On this target, a single arginine gives the site its character. It sits on a helix, its positive charge facing the binder, and two aspartates of the starting binder form salt bridges with it. Around it lie greasy strand residues and a proline-rich loop, so a binder here has to satisfy both charge and hydrophobic surface.

The target is an antibiotic biosynthesis monooxygenase from Mucilaginibacter, possibly one domain of a longer protein. The binder is a nanobody, numbered sequentially along the chain shown, not by an antibody scheme. Structures and binding outcomes alike are computed from models, and no experiment has yet tested them.

Target sequence: MSISVVASLECRRDAGNVLSAELRKLVIASQKEDGCINCQVYQSQDQPSHFFIEEEWADDAMLKKHRQTRHYKYFTHILPALLNHPADVKVHKRLN

Starting binder sequence: QVQLQESGGGTVQPGGSLKLSCSAAPEIFSRIYVMGWFRQAPGQEREFVAGIVFSYGKTYYADSVKGRFTISRDNAMNAVYLQMNSVKAEDTAVYYCAAGLDNLMTPSEYFYDYWGQGTQVTVSS

This is the structural model for those sequences.
């Protein structure tokens, strides 16, 4: 069963360009990982400080491996300095 | 082996105060990047209460507890605390401590690597 991860991020008003650049790096590295079925990031057109991440991983073990990578750990390390609020991250099983 | 241990739960009157503690085993404390408190009232889903990111000292609170609860850290004691002031009946719950091994601070339980067994807080007249 694949695992879907959906995250909503709201950065500080002046951090949008930095967060956008860091998300692009994260996506490129994540897409190279075994078990990454999908990884996409979006920036809201109406609210440029709002970002959305959509990921799909082959299973729980692959998502756990992703969380151990240097690119994931680096991204989560810098994230608190960029966000106004905790990241809203939801994890789902795909039913189909 | 117990990795996280909550203490300080009990009965408190509405408007009163209570301080919860969460001790981390020494062998994991140096690897913890975030700690948080969750709570679960009877018949409810477990919900995020407060969290702290160790590297930044940055704290976060659920809207329902802002201004009343304070999360703090004690490196010497390998512990975090939840100071609960101006408690209300709706604060009655089992309170759980959770710890994460990366800097992701989130209300989502899935991303916390260690959990305590819970401590009961009961707010009653």
């Amino acid at each position: 069963m694949s695992i879907s991860v959906v995250a909503s991020l709201e950065c500080r008003r002046d951090a949008g360009n930095v967060l956008s650049a860091e998300l692009r790096k994260l996506v490129i590295a994540s897409q190279k990982e075994d078990g990454c079925i999908n990884c996409q990031v979006y920036q809201s057109q109406d609210q440029p400080s709002h970002f959305f991440i959509e990921e799909e991983w082959a299973d729980d073990a692959m998502l756990k491996k992703h969380r151990q990578t240097r690119h994931y750990k680096y991204f989560t390390h810098i994230l608190p300095a960029l966000l106004n609020h905790p990241a809203d991250v939801k994890v789902h099983k795909r039913l189909n | 082996q117990v990795q996280l241990q909550e203490s300080g739960g009990g009965t408190v009157q509405p408007g009163g105060s209570l301080k919860l503690s969460c001790s981390a085993a020494p062998e994991i404390f140096s690897r913890i990047y975030v700690m948080g408190w969750f709570r679960q009232a009877p018949g409810q889903e477990r919900e995020f209460v407060a969290g702290i990111v160790f590297s930044y000292g940055k704290t976060y609170y659920a809207d329902s507890v802002k201004g009343r609860f304070t999360i703090s850290r004690d490196n010497a004691m390998n512990a975090v605390y939840l100071q609960m002031n101006s408690v209300k009946a709706e604060d009655t719950a089992v309170y759980y401590c959770a710890a994460g091994l990366d800097n992701l601070m989130t209300p989502s339980e899935y991303f916390y690597d260690y959990w305590g067994q819970g401590t009961q807080v009961t707010v009653s007249s």

The arginine is target Arg67. In the starting model, binder Asp102 and Asp113, both in CDR3, pair with it. CDR3 also runs beside the target strand from Asp88 to Val91, where Phe111 and Tyr110 meet hydrophobic residues. CDR2 covers the loop around Pro80 and Pro86. Each candidate below is compared with the best design so far, which at first is this starting binder.

The first candidate combines two CDR3 replacements, aspartate 102 to tyrosine and methionine 105 to leucine, and it binds the target far worse, probably. Asp102 had a salt bridge with target Arg67 and touched Tyr72; Tyr102 instead lies against Arg67 and Gln68, with a hydrogen bond to Gln68. Leu105 keeps the contact with Pro86 but loses Met105's backbone pairing with Ala87. Losing a negative charge opposite Arg67 is a plausible cause, though the pair cannot be separated. The starting binder remains the best design so far.

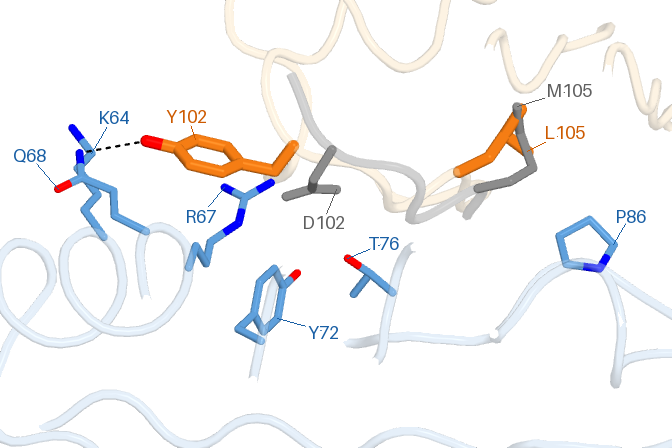
Aspartate 102 to tyrosine and methionine 105 to leucine, with the old side chains in gray, the new ones in orange and target residues including Arg67, Gln68 and Pro86 in blue. Each close-up shows one of several predicted models, with close polar atoms joined by dashes; the description keeps to bonds found in a majority of the models.

The next candidate joins aspartate 102 to methionine with asparagine 103 to serine, and the predicted consequence for complex formation is a large loss. Before, Asp102 held Arg67 while Asn103 contacted Thr76 and His77 on the target, with a hydrogen bond to His77. The model places neither new side chain reliably, so no replacement contacts can be described. Methionine cannot supply aspartate's charge, which may contribute, but the serine is not cleared of blame. Neither replacement is kept.

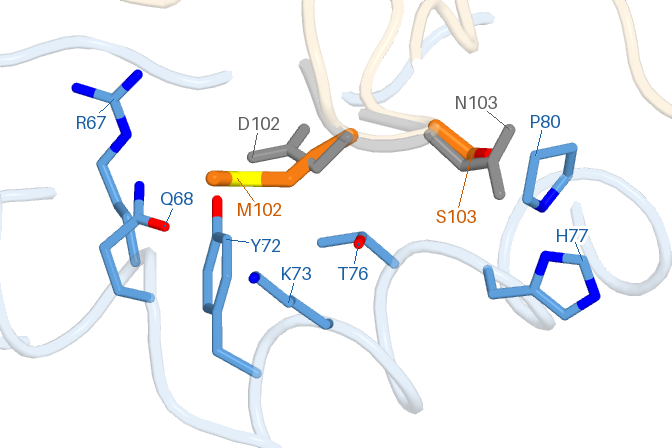
Aspartate 102 to methionine and asparagine 103 to serine, shown near target residues Arg67, Tyr72, Thr76 and His77.

After threonine 106 to serine and tyrosine 110 to serine, made together, the binder is predicted to bind tighter. Thr106 had a side-chain hydrogen bond to the backbone of target Ala87; Ser106 makes one to the backbone of Val89 and touches that residue. Tyr110 had bonded to Asp60 and covered Leu63 and Val91. Ser110 keeps the Asp60 bond, gives up the greasy contacts and gains a bond from its own backbone to Arg67. The whole binder also shifts, moving Val53 from Pro80 to Pro86. Smaller side chains may permit this closer fit, but the gain belongs to the pair. Both serines are carried forward.

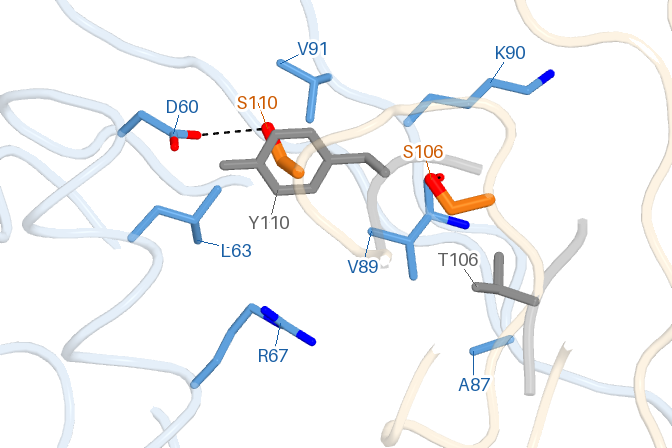
Threonine 106 to serine and tyrosine 110 to serine, with target residues Asp60, Arg67, Ala87 and Val89 nearby.

Binding-wise, the methionine 105 to phenylalanine variant is improved, according to the prediction. The backbone of residue 105 pairs with target Ala87 and Val89 both before and after. Met105's side chain had touched Asp88, whereas Phe105's makes no listed contact. Elsewhere, Tyr56 gains a hydrogen bond to the backbone of Leu83, and Asn103 gains one to the backbone of Thr76. The direct contacts therefore do not explain the gain; the changes around them may contribute. Phe105 joins the best design so far.

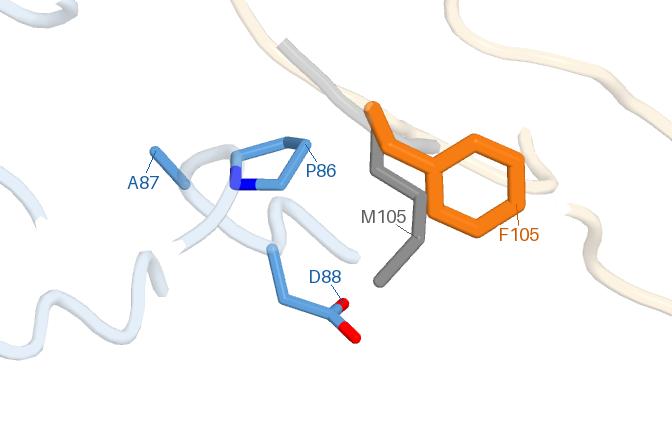
Methionine 105 to phenylalanine, beside target residues Pro86, Ala87 and Asp88.

Serine 110 to tryptophan: no clear change in binding, as predicted. Ser110's side chain had a hydrogen bond to target Asp60. Trp110 replaces it with contacts against Asp60 and Val91, while the backbone bond to Arg67 survives. Tyr56 loses its bond to Leu83. The added aromatic surface may simply offset the lost polar contacts. Ser110 stays in the best design so far.

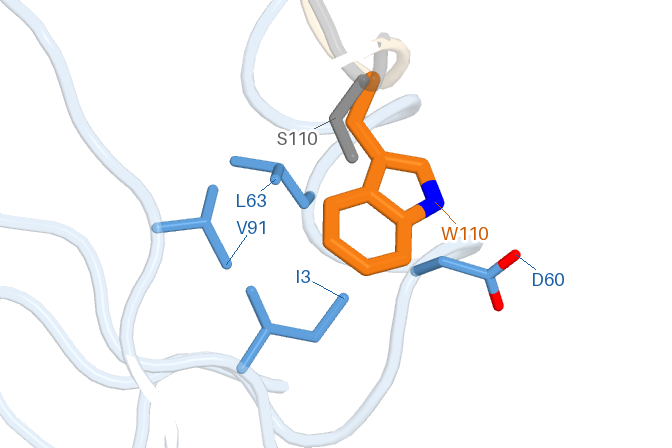
Serine 110 to tryptophan, close to target residues Ile3, Asp60, Leu63 and Val91.

Binding by the tyrosine 56 to lysine variant is predicted to resemble that of the best design so far. In CDR2, Tyr56 lies against target Asn84, His85 and Pro86 and bonds to the backbone of Leu83. Lys56 has no stable contact with the target at all. That so much contact can vanish at little predicted cost suggests that Tyr56 contributes little on balance. Tyrosine is retained.

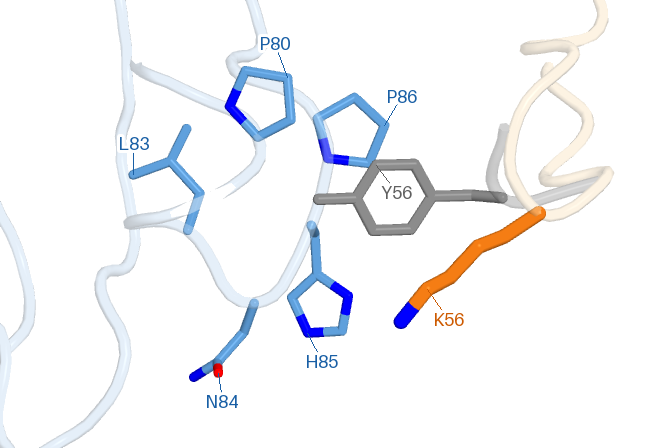
Tyrosine 56 to lysine, at the target loop containing Leu83, Asn84, His85 and Pro86.

The phenylalanine 111 to serine variant binds the target far worse, probably. Phe111, in CDR3, rests against target Leu63, Arg67, Val89 and Val91, bridging helix and strands. Ser111 cannot be placed with confidence. A small polar side chain is a poor substitute for an aromatic ring on such a hydrophobic patch, which likely accounts for much of the loss. Phe111 remains.

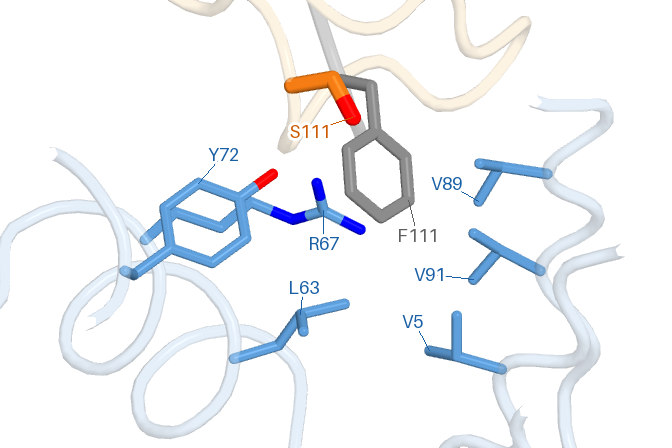
Phenylalanine 111 to serine, among target residues Leu63, Arg67, Val89 and Val91.

Serine 106 to aspartate and serine 110 to arginine come together in the following candidate, and their predicted consequence for complex formation is a large loss. Ser106 had bonded to the backbone of target Val89, and Ser110 had linked to Asp60 and Arg67. Neither new side chain settles into a reliable position. The new charges may disturb the interface, but this candidate cannot show which replacement does the harm. Both serines stay.

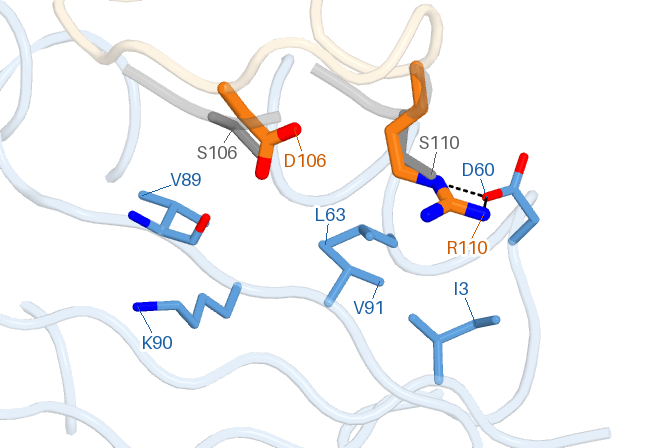
Serine 106 to aspartate and serine 110 to arginine, with target residues Asp60, Leu63, Val89 and Val91.

After serine 108 to leucine, the binder is predicted to bind much more loosely. Ser108 touches target Val91, and Leu108 does too; Leu104 even gains a contact with Ala87. On contacts alone, the large loss goes unexplained. Leucine's extra bulk may be hard to accommodate, but that is only an inference. Ser108 is kept.

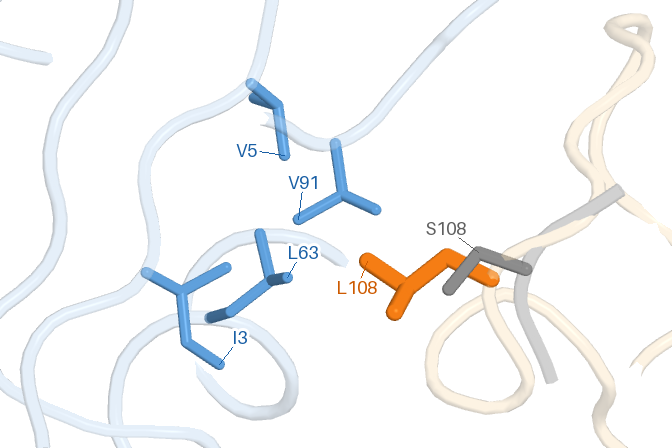
Serine 108 to leucine, near target residues Ile3, Val5, Leu63 and Val91.

Binding-wise, the serine 106 to threonine variant is badly impaired, by prediction. This restores the starting residue, now in a binder with Ser110 and Phe105. Thr106 keeps Ser106's hydrogen bond to the Val89 backbone and its contact with that residue. What disappears lies elsewhere: Tyr56's bond to Leu83 and Asn103's contacts with Thr76. Threonine's additional bulk may push the loop slightly out of place. Ser106 remains in the best design so far.

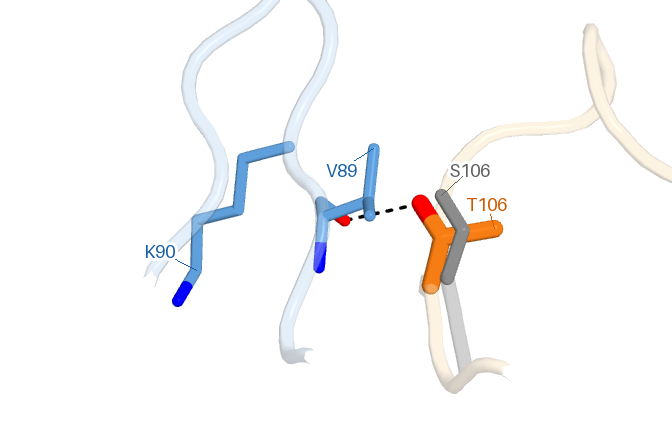
Serine 106 to threonine, next to target residues Val89 and Lys90.

Phenylalanine 105 to glutamate: a much worse binder, in the model's estimate. Phe105's backbone pairs with target Ala87 and Val89, but the glutamate version has no reliably placed contacts at this position. Bringing a negative charge close to Asp88 is a likely disadvantage. Phenylalanine is retained.

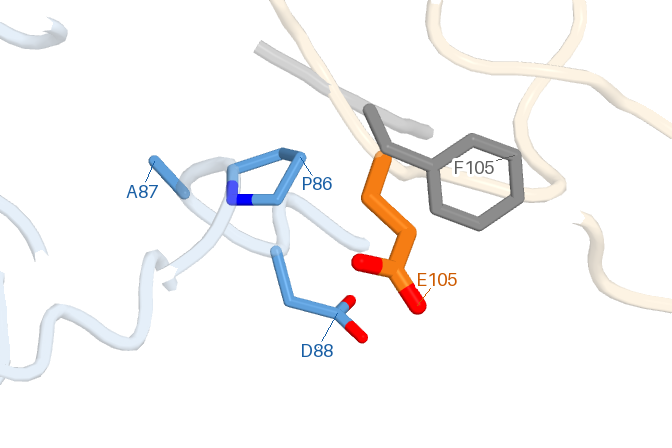
Phenylalanine 105 to glutamate, with the variant laid onto the earlier design's position beside target residues Pro86, Ala87 and Asp88.

Binding by the serine 106 to tryptophan variant is predicted to trail far behind that of the best design so far. Ser106's compact contact with target Val89 gives way to a large ring system that the model cannot position reliably. Size is the likely problem, in keeping with the loss seen for the much smaller step to threonine. Ser106 stays.

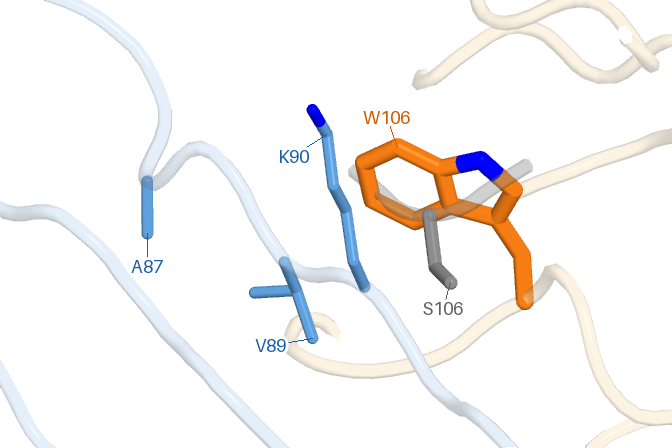
Serine 106 to tryptophan, facing target residues Ala87, Val89 and Lys90.

The serine 110 to arginine variant, now without any change at position 106, binds the target better, probably. Arg110 exchanges Ser110's hydrogen bond with target Asp60 for a salt bridge, and lies against Ile3, Leu63 and Val91. Its backbone bond to Arg67 persists, although Phe111 loses its contact with Leu63. The charge match with Asp60 plausibly helps, as tryptophan lacked it. The result also points to aspartate 106 as the source of harm in the earlier pairing. Arg110 is carried forward.

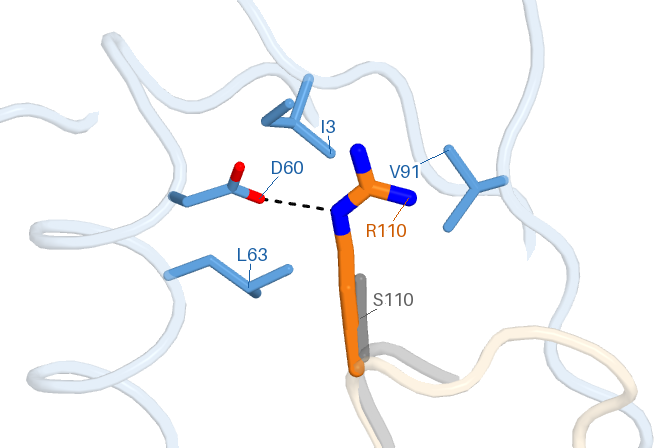
Serine 110 to arginine, surrounded by target residues Ile3, Asp60, Leu63 and Val91.

Tyrosine 56 to glutamine is the next replacement, and its predicted consequence for complex formation is no clear difference. Tyr56 touches target Asn84, His85 and Pro86; Gln56 keeps only Pro86. As with lysine, losing contacts here costs little, which again suggests a tolerant position. Tyrosine is kept.

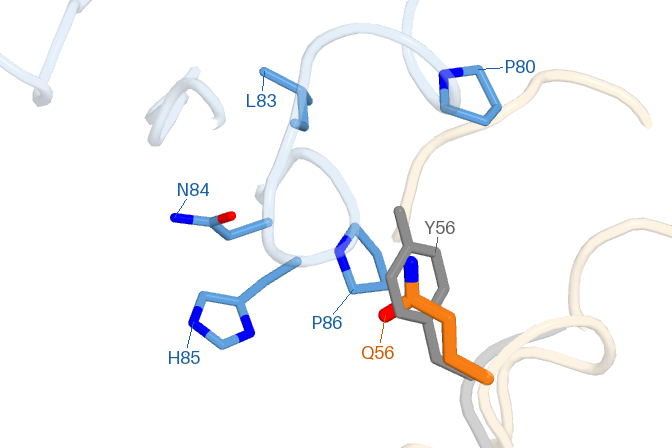
Tyrosine 56 to glutamine, by target residues Asn84, His85 and Pro86.

After phenylalanine 105 to valine, the binder is expected to bind much more loosely. Val105 preserves the backbone pairing with target Ala87 and Val89 and even adds contacts with Pro86 and Asp88. Yet Tyr33 loses Pro86, and Asn103 loses Thr76. Valine's smaller, non-aromatic side chain may support the loop less well, though the contacts do not prove it. Phe105 remains.

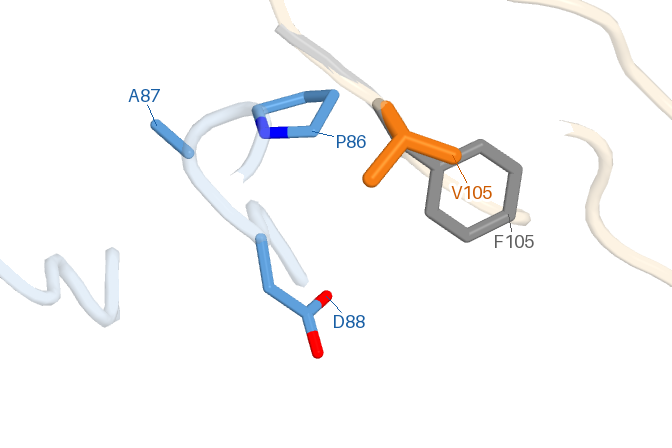
Phenylalanine 105 to valine, alongside target residues Pro86, Ala87 and Asp88.

Binding-wise, the tyrosine 60 to tryptophan variant is badly impaired, again by prediction. Tyr60, in CDR2, only grazes target Pro86 and Asp88, while Trp60 makes firmer contact with Pro86. Meanwhile, Tyr33 loses Pro86 and Asn103 loses Thr76. The larger ring may displace its neighbors, making one local contact an expensive gain. Tyr60 is kept.

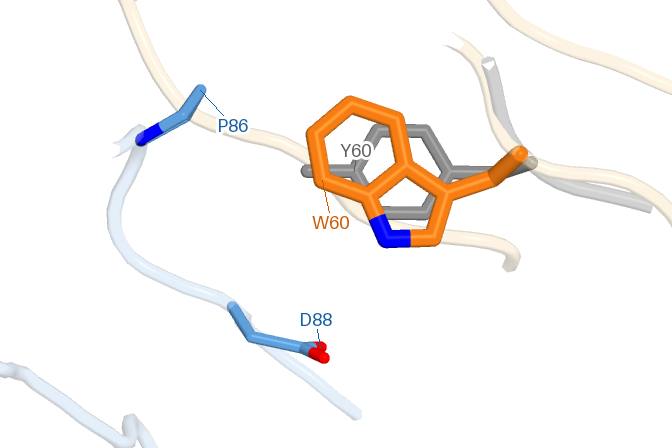
Tyrosine 60 to tryptophan, near target residues Pro86 and Asp88.

The best design overall is therefore the starting binder with phenylalanine at 105, serine at 106 and arginine at 110. It is predicted to bind far better than the starting binder, and its modeled interface is confident.

Final binder sequence: QVQLQESGGGTVQPGGSLKLSCSAAPEIFSRIYVMGWFRQAPGQEREFVAGIVFSYGKTYYADSVKGRFTISRDNAMNAVYLQMNSVKAEDTAVYYCAAGLDNLFSPSERFYDYWGQGTQVTVSS

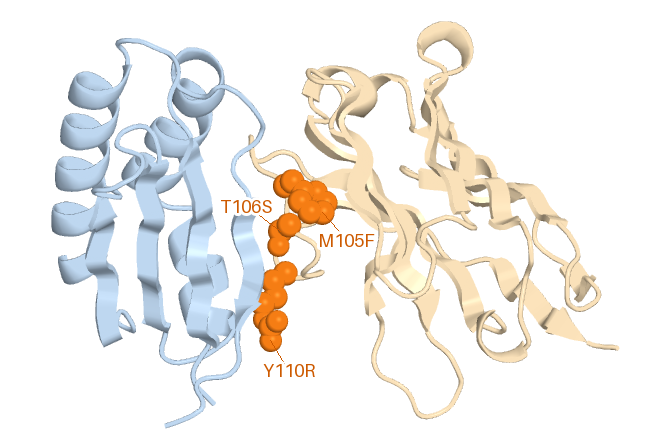
The whole final complex, with the target in pale blue, the binder in pale orange and the side chains that differ from the start as orange spheres.

What this target wants, as far as the predictions can say, is a CDR3 that matches its charges and fits closely along its strand. They favor keeping aspartate at 102 opposite target Arg67, although both losses there came with a second replacement. Asp113 makes the same kind of salt bridge and is sensibly kept, but it was never varied. At 110, arginine suits Asp60 and the hydrophobic residues around it; serine and tryptophan look weaker, though usable.

Position 111 calls for a large hydrophobic side chain such as phenylalanine, and serine is best avoided. Position 106 favors small serine over threonine or tryptophan, with aspartate also doubtful. At 108, serine is preferred to leucine. Position 105 favors phenylalanine over methionine, valine or glutamate, for reasons the contacts leave open; leucine was tried only in combination.

In CDR2, position 56 tolerates tyrosine, lysine or glutamine, so it is a poor place to seek large gains, while Tyr60 is better not enlarged to tryptophan. Asn103 deserves care as well: its contacts with Thr76 vanish in several of the poor candidates, though that association does not prove a cause. The broader lesson is that a new contact helps only if the rest of the interface can keep its place.